# Mutating a minibinder against KdsC

The target is the 3-deoxy-D-manno-octulosonate 8-phosphate phosphatase KdsC from a Cloacimonadota bacterium.

Target sequence: MRYMKYKFFLFDIDGVFTDGGLYYTNTSDVIRKFNVQDGLGIRLLMQTEIKPVIVTGKKSEAVARRMDTLGIELVYQNVRNKLAKIQEISRQFSVSLDEMIFMGDDWNDFPVLKKVGCALTVPASPKEIQKTCHYVTVKSGGNGAVREAIEWVLRKENLYASAVQKFLKHLKNHV

Starting binder sequence: RLTLVISDDDDSPAAKLFKLRRFFARLMSKNGGRFSPKSSDDKLLYRFLFRMMKKLEKEIKRQ

All structures and binding outcomes here were computed, and none was measured.

## 1. D8E and L45K

When D8E and L45K went into the starting binder, predicted affinity fell. They lengthened an acidic loop residue and put a charge in place of a leucine in the second helix. Neither design had a reliable placement on the target, so contacts could not explain the drop.

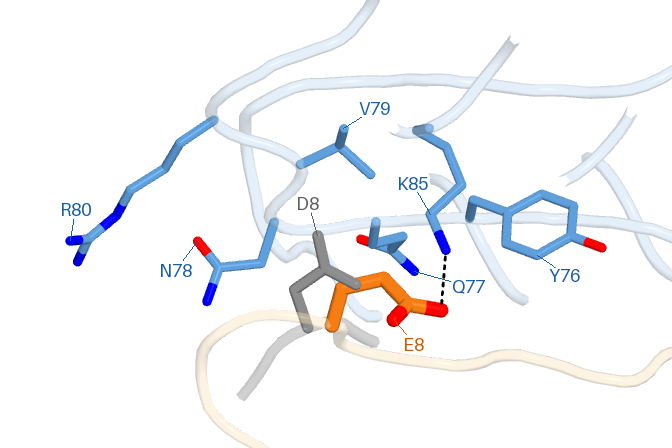
D8E near target Y76, Q77, N78, R80 and K85, with the old side chain gray, the new one orange and target residues blue. Here and below, any dashes link polar atoms that lie close in one sampled model; the text counts only contacts that most of the models share.

## 2. K30Q and F48Y

The predicted effect of K30Q and F48Y on binding was detrimental. The binder's first helix lost a charge and its second gained a hydroxyl, but its placement stayed uncertain, and neither mutation could be singled out.

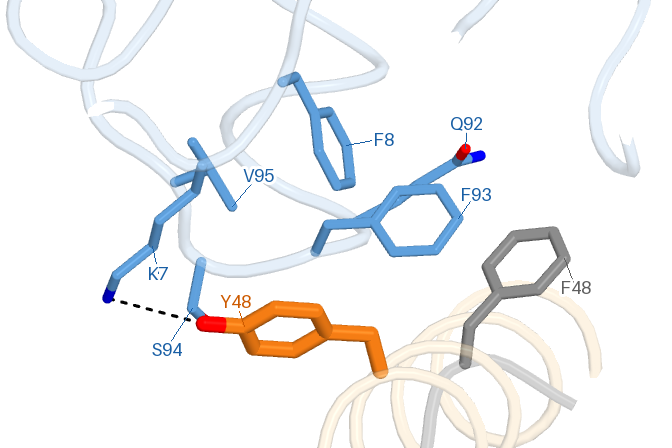
F48Y near target K7, F8, Q92, F93 and V95.

## 3. L45Q

Against the working design, still the starting sequence, the L45Q variant lost on predicted affinity. No trustworthy contacts emerged, though a polar side chain at this helical position had now featured in two setbacks.

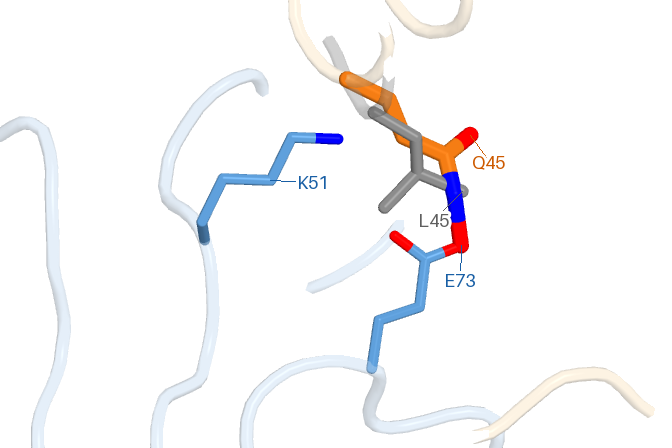
L45Q near target K51 and E73, with the old binder overlaid on the new placement.

## 4. S7Y

With S7Y introduced, computed affinity fell. A large aromatic ring replaced a small serine in the binder's strand, but the model settled on no binding arrangement that could show why this hurt.

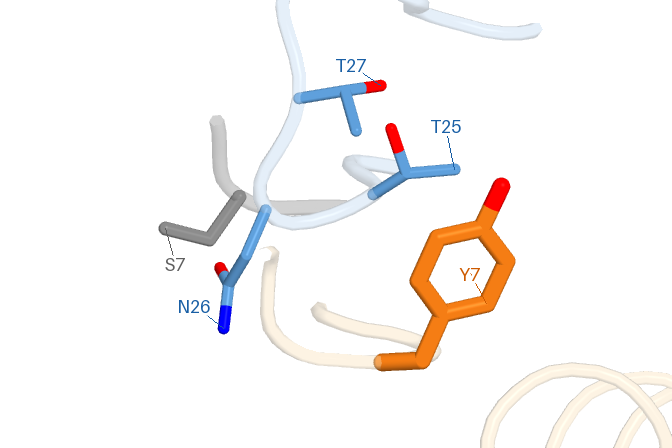
S7Y near target T25, N26 and T27, with the old binder overlaid on the new placement.

## 5. R1M and D9I

When R1M and D9I went in, predicted affinity roughly held. Trading two charged loop residues for hydrophobic ones left the binder's placement unresolved, and the pair was not kept.

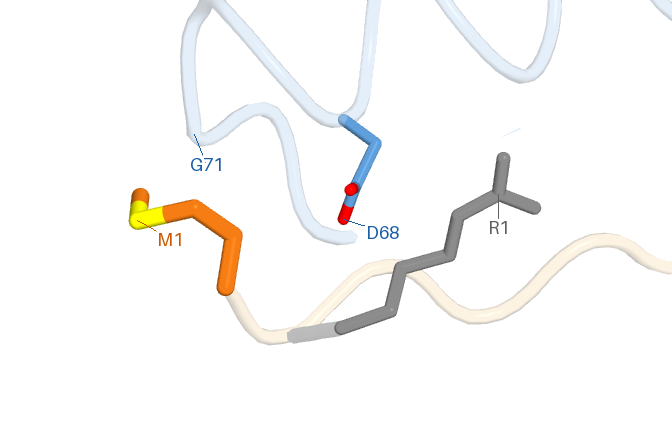
R1M near target D68 and G71, with the old binder overlaid on the new placement.

## 6. V5Y

The modelled effect of V5Y was unfavorable. Valine's branched side chain suits a strand, so replacing it may have weakened the binder's own, but there were no dependable contacts to consult.

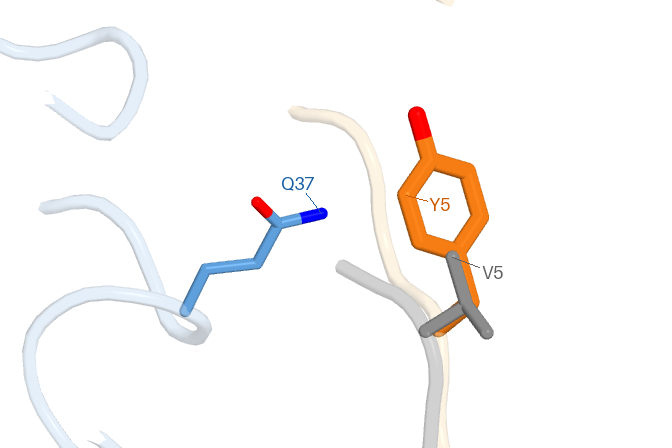
V5Y near target Q37, with the old binder overlaid on the new placement.

## 7. L45F

The L45F variant trailed the working design in predicted affinity, again without a credible placement. Phenylalanine preserved the hydrophobic character of binder position 45, so leucine's size or shape may also have mattered.

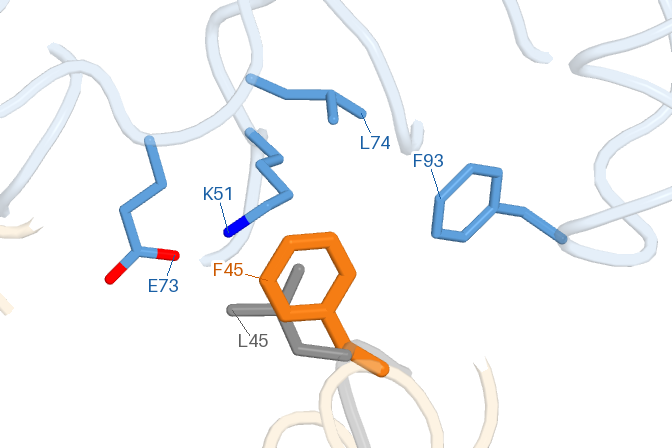
L45F near target K51, E73, L74 and F93.

## 8. D41G

With D41G introduced, predicted affinity rose sharply, and this variant became the working design. The binder now had a defined placement, with its strand paired to the target's and G41, in its second helix, just grazing target E49 and K51. Removing the aspartate probably relieved both crowding and repulsion near the acidic E49.

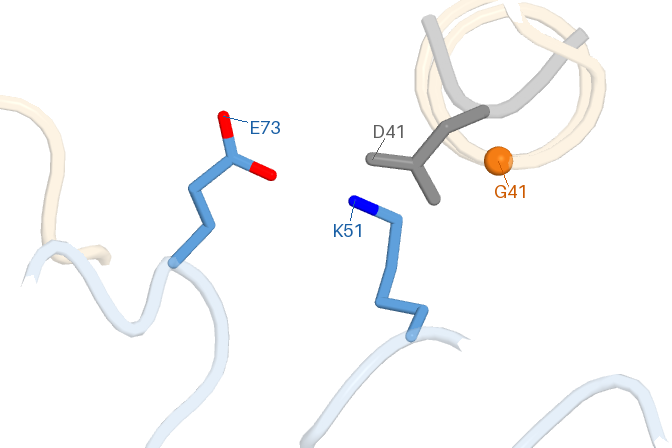
D41G near target K51 and E73.

## 9. L2H and L4F

When L2H and L4F were added, predicted affinity fell steeply. Binder L2 had rested against target E73, while L4 had made backbone hydrogen bonds with target E73 and V75. The variant lost its defined placement. Either new ring might have disturbed the strand pairing.

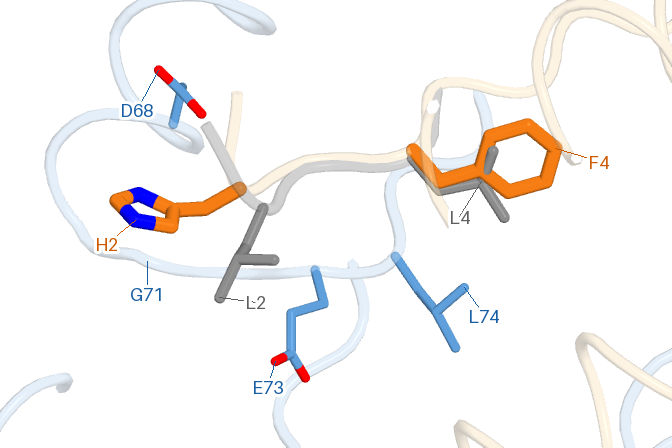
L2H and L4F near target D68, G71, E73 and L74.

## 10. S7T

The predicted effect of S7T was about neutral. Binder S7 had only brushed target K59, Q77 and N78, whereas threonine's extra methyl let it pack against K59 and Q77. Among other shifts, binder D9 gained a salt bridge to target R80, and binder V5 replaced T3 against target V75. The new contacts brought no clear benefit, and S7 stayed.

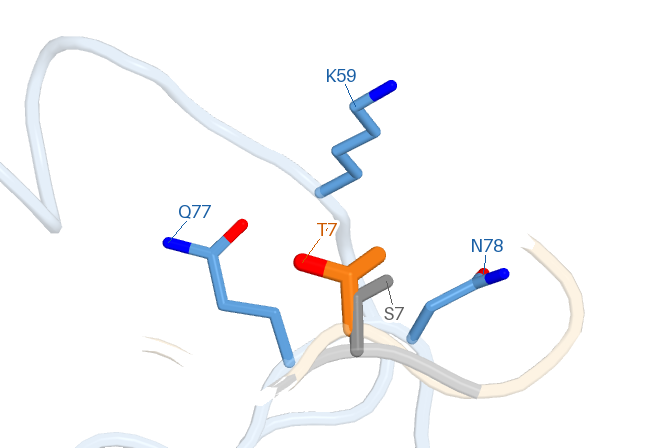
S7T near target K59, Q77 and N78.

## 11. S7E and L44F

Against the working design, the variant with S7E and L44F lost heavily on predicted affinity. Binder S7 had made only light contact, but L44 had nestled against target F8 and V95. The placement became unreliable, perhaps through the new charge on the strand or the added bulk on the helix.

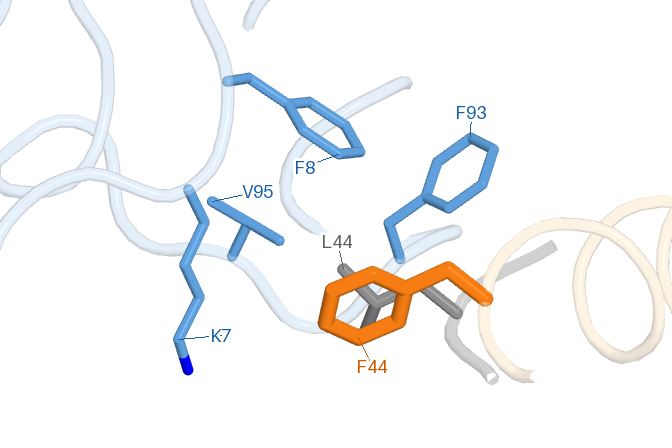
L44F near target K7, F8, F93 and V95.

## 12. F23K

With F23K introduced, computed affinity dropped sharply. F23, in the binder's first helix, had lain against target E73. Lysine might have paired with that acid, yet the model could no longer place the binder with confidence. Possibly the aromatic ring was supporting the binder's own fold.

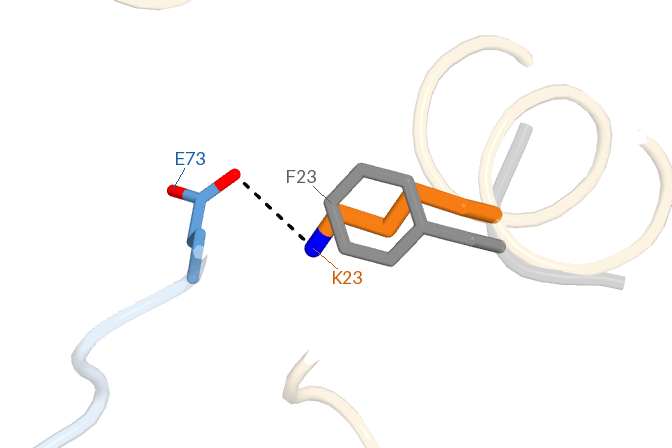
F23K near target E73.

## 13. R1S and I6M

When R1S and I6M went in, predicted affinity rose, and both were carried forward. At the binder's tip, packing and a salt bridge with target D68 gave way to a serine hydrogen bond. M6, like the isoleucine, made backbone hydrogen bonds with target V75 and Q77 and packed against Y76, which its flexible chain may have fitted better. Binder D9 also bridged to target R80, though that had brought no clear gain with S7T. Neither mutation could be credited alone.

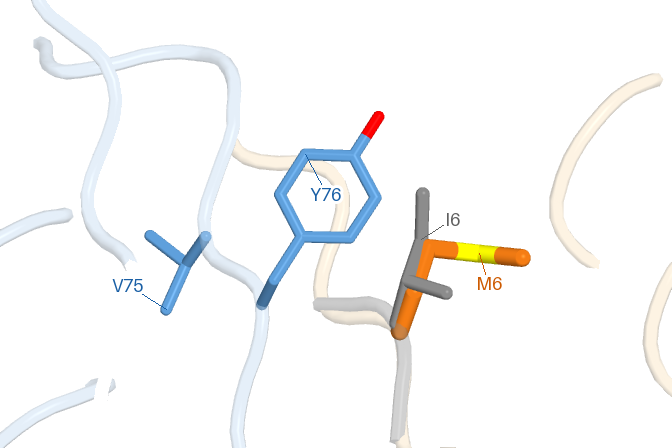
I6M near target V75 and Y76.

## 14. R51K

The modelled effect of R51K was close to neutral, and arginine stayed. In the binder's second helix, both side chains hydrogen-bonded to the backbone of target R91 and Q92, and lysine added packing against Q92. Either long, positive donor seemed to suit this end of the target helix.

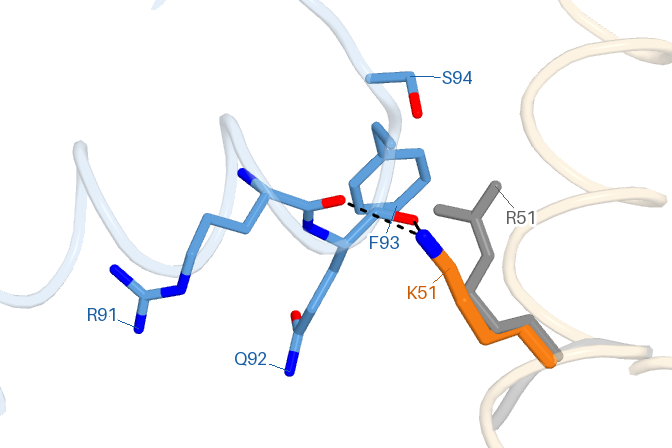
R51K near target R91, Q92, F93 and S94.

## 15. F48G

The F48G variant beat the working design on predicted affinity and replaced it. Binder F48 had packed against target Q92 and F93, whereas glycine made a backbone hydrogen bond to Q92. Elsewhere, binder L4 gained packing on target L74, S39 a hydrogen bond to target E49, and D42 a salt bridge to target K51. Binder L2 and F23 left target E73, and T3 left target V75. Removing the ring apparently let the second helix settle more favorably.

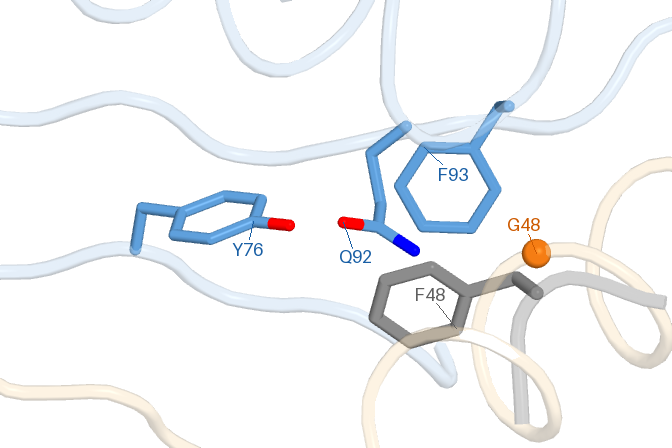
F48G near target Y76, Q92 and F93.

## 16. G41S

With G41S introduced, predicted affinity fell, so glycine stayed. Serine kept the backbone hydrogen bond to target E49, added another to it, and packed against E49 and K51. Binder R51 also gained a hydrogen bond to target S94. However, binder L4, S39 and L45 lost their contacts with target L74, E49 and F93, respectively. Even a small side chain here seemed to nudge the binder out of position.

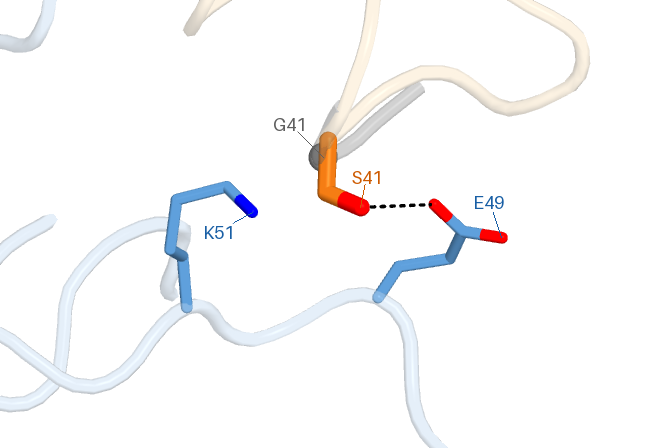
G41S near target E49 and K51.

## 17. L44R

When L44R went in, predicted affinity held about level, and leucine was retained. Both binder side chains packed against target K7 and V95. Arginine's long aliphatic stem probably stood in for leucine, and its like charge near K7 carried no evident net cost.

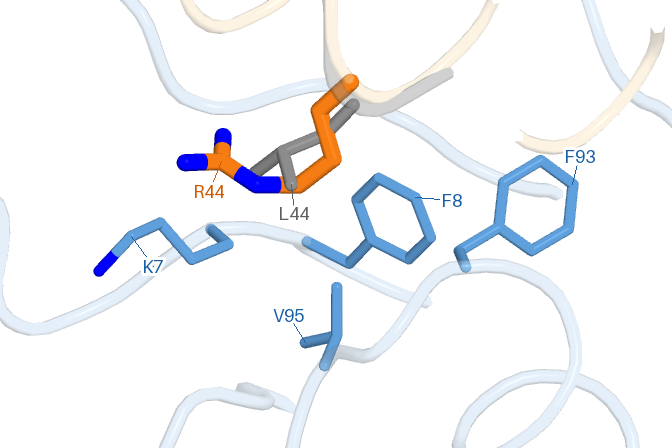
L44R near target K7, F8, F93 and V95.

## The resulting design

The best design was the F48G variant, which also carried D41G, R1S and I6M. Its predicted binding was far better than the starting binder's, and its interface was modelled with confidence.

Final binder sequence: SLTLVMSDDDDSPAAKLFKLRRFFARLMSKNGGRFSPKSSGDKLLYRGLFRMMKKLEKEIKRQ

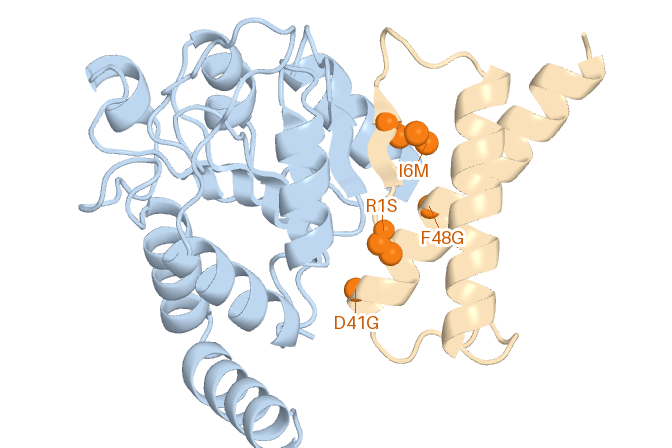
The final complex, with the target pale blue, the binder pale orange and the side chains that differ from the start as orange spheres.

## What the target wants

The predictions favored a binder strand paired through its backbone with target E73, V75 and Q77. Hydrophobic side chains lined it, with binder L4 on target L74, V5 on V75 and M6 on Y76. Small hydroxyl residues at binder positions 1 and 3 hydrogen-bonded to target D68, while binder D8, D9 and D10 formed salt bridges with target K85, R80 and K59, respectively.

On the binder's second helix, the predictions favored glycine at 41 and 48, where the backbone bonded to target E49 and Q92. Binder L45 and L49 covered target F93, and binder D42 and Y46 gave target K51 and E73 polar partners. Binder position 44 accepted leucine or arginine, position 51 arginine or lysine, and position 7 serine or threonine.

The predictions argued against aspartate or serine at binder position 41, an aromatic ring at 48, and lysine at 23. Replacing L45 or putting tyrosine at 5 or 7 also fared poorly, though only while the placement was uncertain. L2H with L4F and S7E with L44F were disfavored as pairs. Overall, the predictions rewarded room for the backbone to approach the target more than extra side-chain contacts.